User: The target is a DUF3489 domain-containing protein from Sphingomonadales, possibly just one domain of it.

Target sequence: MTTRTTAKSAAKDTGKPKIATVIELLERKNGADIDEIGRATGWQKHTVRAALTGLRKKGHVIERTKVDGASRYSITKVAPGGSGK

Starting minibinder: SIIDRILNAKPPAQAISDSIDRAIREGRGVGKARRARRLFDGWVKGDLPDSVMEEVFDLLEAIN

Predicted complex (target, then binder):
């Protein structure tokens, strides 16, 4: 019986990059911590942190806040006004 | 850019490692690639701070 699994998924055949999922999580008001991003992507924690560094190198503005030993990240989306680079 | 390809094509840590290995194999920026390997491996082990990855990305951009 069973199988309610079909509802889940059409989309992944498109090969949507997991970095797009990371950006969506960071654009939320509450942002995301490393564990949440890792669960959404299937990536290890260090892989998630490397991705955050890569996004910063591309010019995204990412705020980091430590809460009880967990870093929470969010994209401010404010144009990086001082970054010509 | 190489950063875009890293972020979109594979889990980023695997793509970084593969890019370093490719540069060494192709003889392209080998000194920088070997430095990136040392920094990346040390960072993965937890021996180096996250800021090191800024230098790893800079080295990869300079190679490519």
């Amino acid at each position: 019986m069973t199988t309610r699994t079909t509802a889940k998924s059409a989309a992944k055949d498109t090969g949507k990059p997991k970095i797009a999922t990371v950006i969506e999580l960071l654009e939320r008001k509450n942002g995301a911590d490393i564990d949440e991003i890792g669960r959404a992507t299937g990536w290890q924690k260090h892989t998630v942190r490397a991705a955050l560094t890569g996004l910063r190198k591309k010019g995204h503005v990412i705020e980091r806040t430590k809460v009880d030993g967990a870093s929470r990240y969010s994209i401010t989306k404010v144009a990086p006004g001082g970054s010509g680079k | 850019s190489i950063i875009d390809r890293i972020l979109n094509a594979k889990p980023p840590a695997q793509a970084i490692s593969d890019s370093i290995d490719r540069a060494i194999r192709e003889g392209r920026g080998v000194g920088k690639a070997r430095r990136a390997r040392r920094l990346f491996d040390g960072w993965v082990k937890g021996d180096l701070p996250d800021s090191v990855m800024e230098e790893v990305f800079d080295l990869l951009e300079a190679i490519n």

Model: All structures and binding outcomes here are computed predictions, not experimental measurements.

User: What does K10D do in the first round?

Model: The modelled interaction gets much stronger. K10, in a binder loop, has no lasting contact with the target, whereas D10 lies against target K18, forms a salt bridge with it and hydrogen-bonds to target W43. Closer engagement of the loop may explain the gain, though no single contact can take the credit. This becomes the working design.

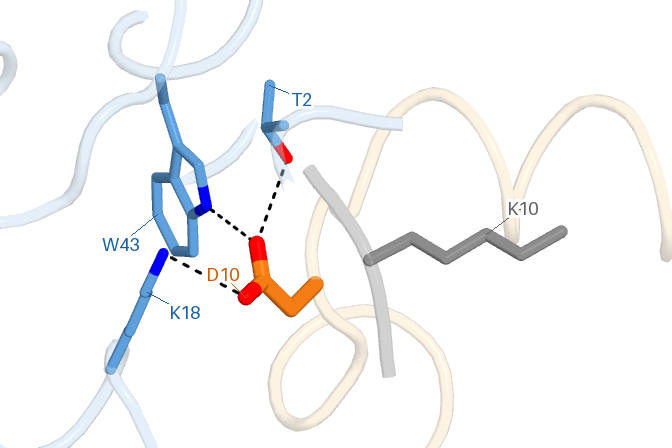
K10D with target T2, K18 and W43, showing the old side chain in gray, the new one in orange and target residues in blue. Throughout, dashed lines are the polar contacts of just the one model drawn; a bond that most other predictions lack is treated as absent in the text.

User: How about D4E in the binder's first helix?

Model: Predicted affinity stays about the same. Both acids rest against target K58 and form a salt bridge with it, so the extra methylene seems to add nothing. D4 stays.

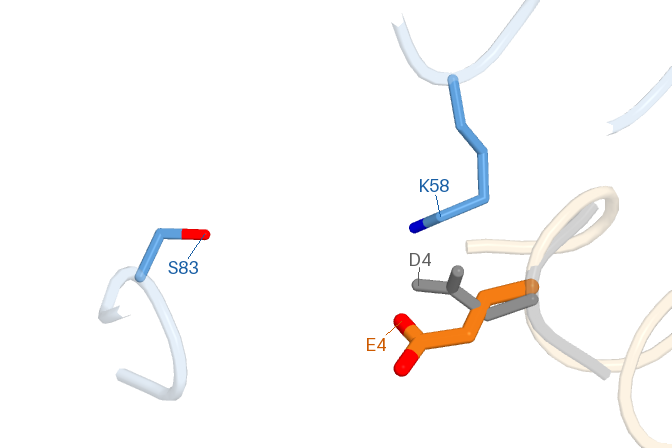
D4E with target K58 and S83.

User: What happens with P11N, back in the loop?

Model: It is expected to enhance affinity, and it is carried forward. Proline and asparagine both only graze target W43 and T47. The change shows up next door: binder D10 loses its packing on target K18 and trades its earlier hydrogen bond to target W43 for one through its backbone. Removing the rigid proline may let the loop settle differently.

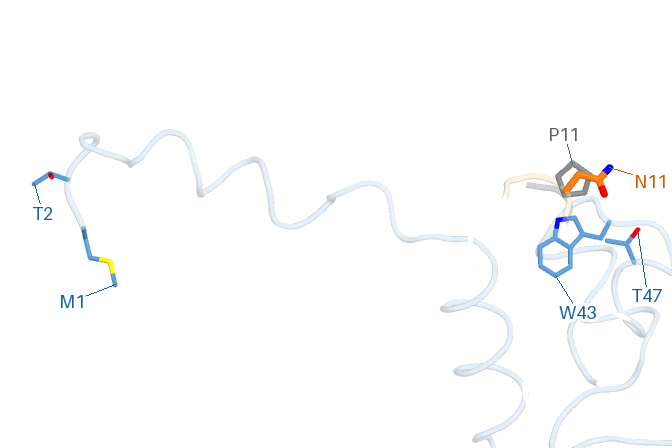
P11N with target M1, T2, W43 and T47.

User: And W43F in the binder's third helix?

Model: The modelled interaction gets stronger, so F43 joins the working design. Both rings sit against target H46, R49 and A50, but now binder D50 also packs against target R49, and binder M53 against target A50. The smaller ring plausibly lets the fourth helix fit more closely.

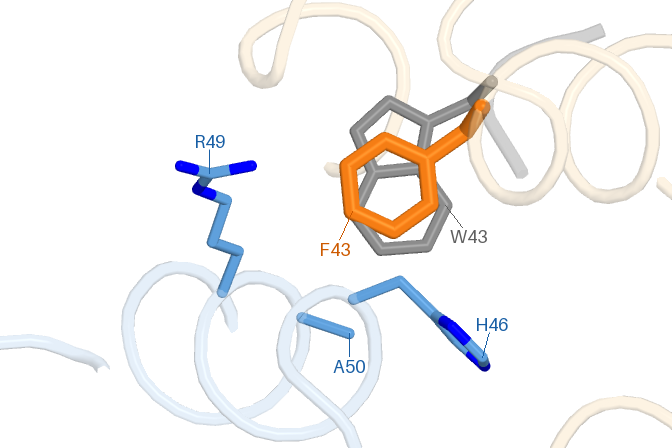
W43F with target H46, R49 and A50.

User: What if D10K restores the original lysine?

Model: The prediction hardly moves. K10 gives up the packing and salt bridge that D10 has with target K18 in the working design, but keeps the backbone hydrogen bond to target W43. With N11 and F43 present, the charge pair appears dispensable, so a replacement's effect can depend on the rest of the design. D10 is retained.

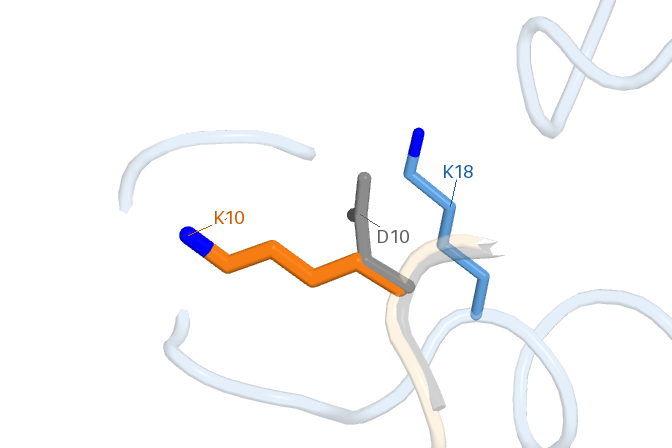
D10K with target K18.

User: What about E54R in the fourth helix?

Model: Expected affinity is essentially unchanged. E54 only brushes target T53 and K57. R54 lies against that lysine, putting like charges close together, while binder E61 gains packing and a salt bridge with it. These effects may cancel, and the working design keeps E54.

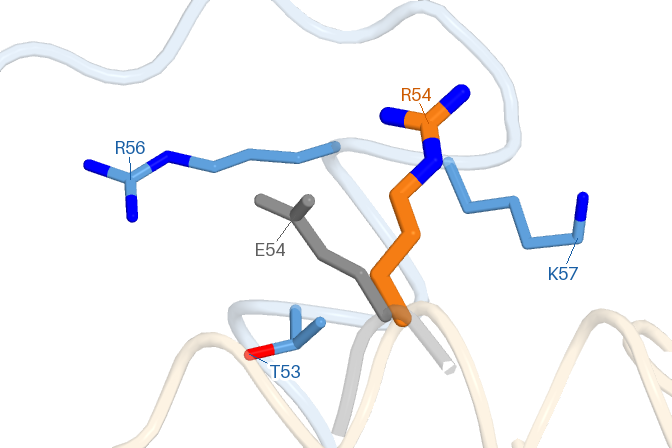
E54R with target T53, R56 and K57.

User: How does F57Y fare in the same helix?

Model: It leaves the modelled interaction about level. Like phenylalanine, tyrosine covers target T53, G54 and K57, and it adds a hydrogen bond to the backbone of target A50. That bond may only repay the cost of taking the hydroxyl out of water. F57 remains.

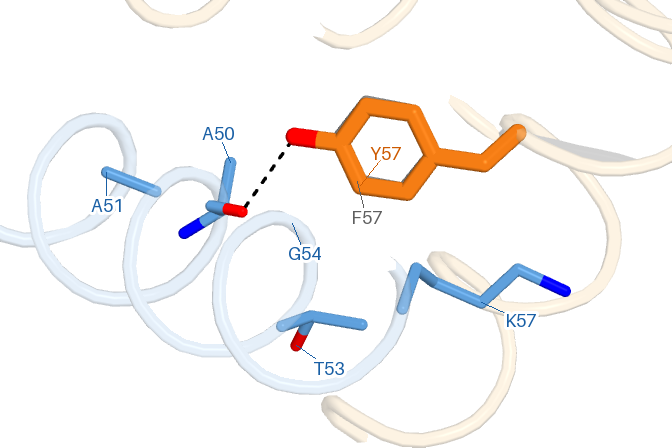
F57Y with target A50, A51, T53, G54 and K57.

User: And F57L?

Model: No appreciable change in affinity is predicted, so it is not adopted. Leucine keeps the ring's contacts with target T53 and K57 but misses G54. Binder L48 gains a backbone hydrogen bond to target R49, and binder E61 a salt bridge with target K57. Meanwhile, binder F43 and D50 lose packing against target A50 and R49, respectively. The interface seems to adjust at little net cost.

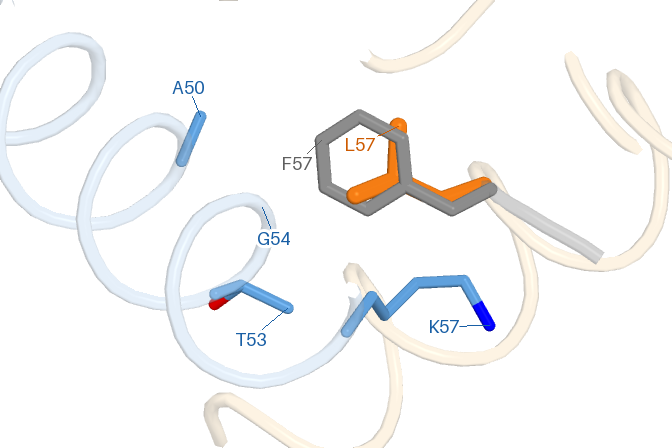
F57L with target A50, T53, G54 and K57.

User: What does D4I do?

Model: Modelled binding holds steady. Isoleucine still lies against target K58 but cannot form aspartate's salt bridge. Together with D4E, this suggests that an acid is optional here, at least while the packing persists. The working design keeps D4.

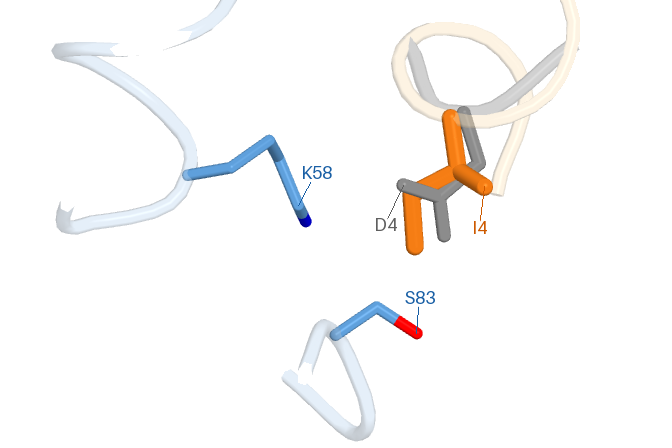
D4I with target K58 and S83.

User: What comes of D10Y?

Model: Affinity is expected to be much the same, and D10 stays. Tyrosine preserves the packing against target K18 and the backbone hydrogen bond to target W43, without the salt bridge. Acidic, basic and aromatic residues all keep that backbone bond in this setting, which may explain the tolerance.

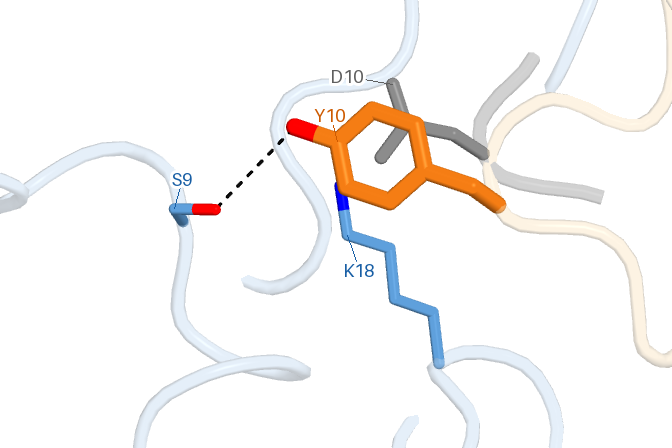
D10Y with target S9 and K18.

User: How about S1I at the binder's N-terminus?

Model: The modelled interaction gets weaker, so S1 is kept. Serine makes glancing contact with target K58, and isoleucine has no persistent contact at all. So small a difference hardly explains the result, though serine may cap the start of the first helix better.

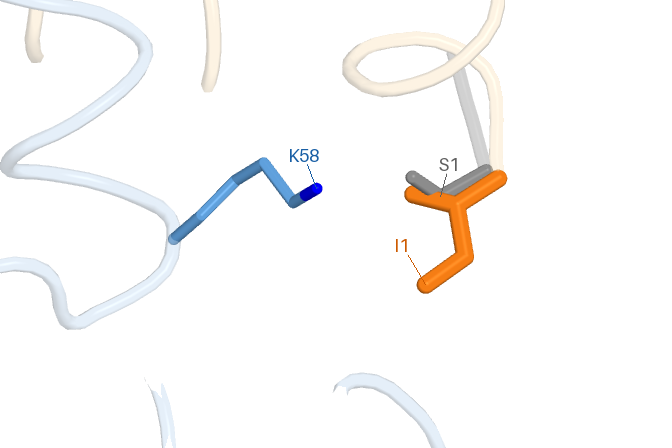
S1I with target K58.

User: What does N11S change?

Model: Very little, as far as predicted affinity goes. Serine skims target W43 and T47 just as asparagine does. This fits the idea that the earlier gain comes from removing proline rather than from asparagine's amide. N11 stays.

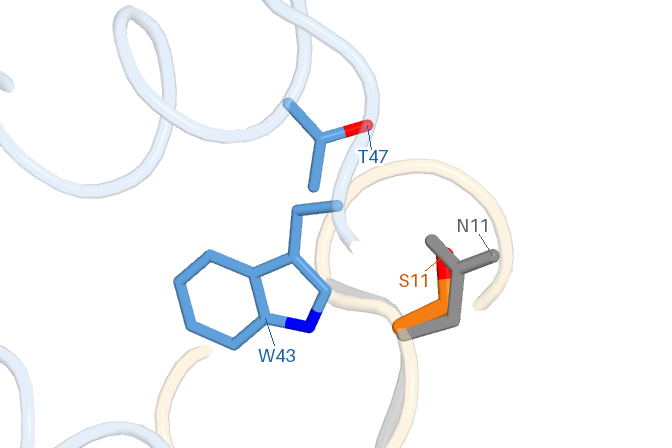
N11S with target W43 and T47.

User: And D50Y in the fourth helix?

Model: This replacement is expected to reduce affinity and is set aside. Tyrosine rests against target R49, as aspartate does, and adds a hydrogen bond to target R56, so the contacts alone don't explain the decline. A small, negatively charged side chain may suit this arginine-bearing surface better.

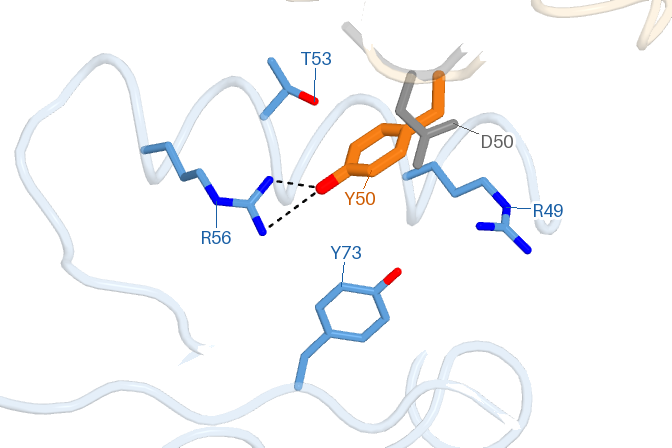
D50Y with target R49, T53, R56 and Y73.

User: What happens with F57M?

Model: The computed interaction is about as strong as before. Methionine covers target T53, G54 and K57, as the ring does. Binder L48 gains a backbone hydrogen bond to target R49, while binder I3, F43 and D50 lose packing against target K57, A50 and R49, respectively. The position seems to accept various sizeable hydrophobic side chains, and F57 is retained.

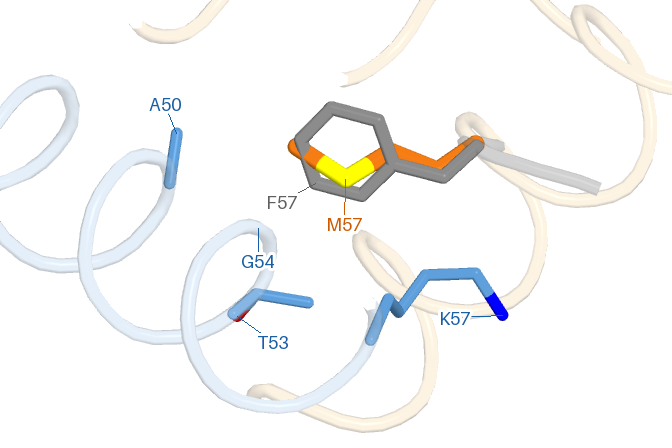
F57M with target A50, T53, G54 and K57.

User: What about L7A in the first helix?

Model: Here the modelled interaction gets weaker. Leucine nestles against target I19, A51, G54 and L55, while alanine only grazes target I19 and K58. Binder I3 also loses its packing against target K57, and binder D4 against K58. Leucine's bulk probably fills this hydrophobic patch and steadies the helix against it. L7 stays.

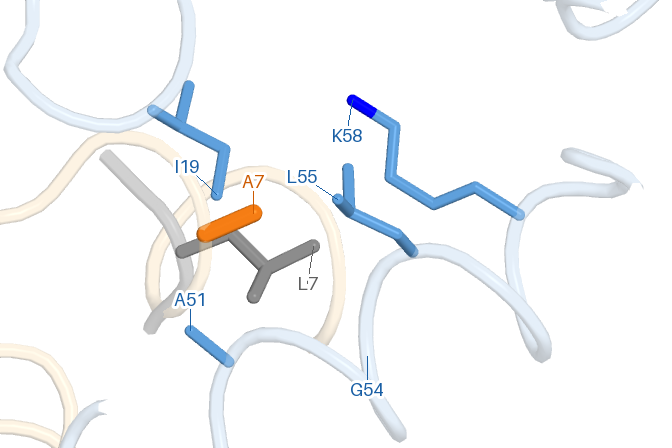
L7A with target I19, A51, G54, L55 and K58.

User: How does P12E fare at the start of the second helix?

Model: It is expected to reduce affinity sharply and is not carried forward. Proline sits against target W43 and T47. Glutamate keeps W43 but touches A51 instead of T47, and binder L7 loses its own contact with target A51. A flexible, charged side chain probably fits poorly where a compact, nonpolar ring meets the target's tryptophan, and it may displace L7.

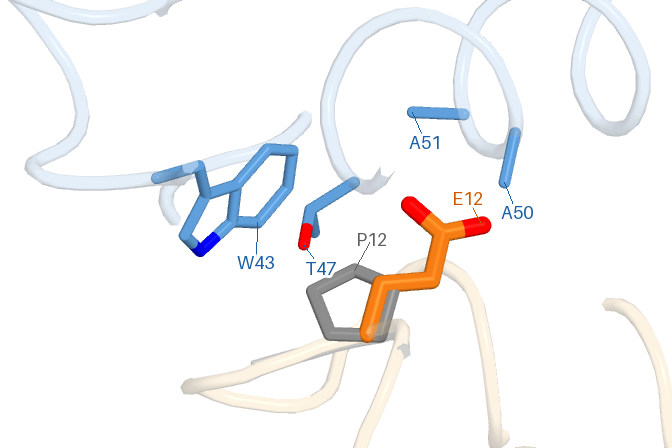
P12E with target W43, T47, A50 and A51.

User: Which design is best overall, and what does this target want from a binder?

Model: The best carries K10D+P11N+W43F. Its modelled interaction is much stronger than the starting design's, and its interface is predicted with confidence.

Final sequence: SIIDRILNADNPAQAISDSIDRAIREGRGVGKARRARRLFDGFVKGDLPDSVMEEVFDLLEAIN

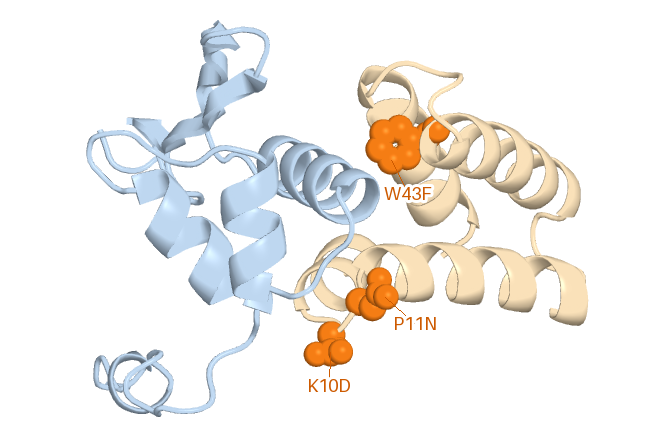
The final complex, with the target in pale blue, the binder in pale orange and side chains that differ from the start as orange spheres.

The predictions favor nonpolar coverage of the target helix running from H46 to K58, along with nearby I19 and W43. On the binder, that means a bulky hydrophobe such as L7 against target I19, A51, G54 and L55, and compact P12 against target W43 and T47. Phenylalanine is preferred to tryptophan at binder position 43, while position 57 accepts phenylalanine, tyrosine, leucine or methionine. Binder I3, A13, V44 and M53 add packing, and D58 pairs with target K57, but none of these is varied.

In the binder's loop, the predictions favor asparagine or serine over proline at position 11, with the backbone of residue 10 hydrogen-bonded to target W43. Aspartate at position 10 helps the starting design greatly, yet in the final design its salt bridge appears optional, as does that of D4.

The replacements to avoid, by these predictions, are glutamate at binder position 12 above all, then alanine at 7, tyrosine at 50 and isoleucine at 1. An added hydrogen bond or salt bridge is not in itself reason to expect tighter binding.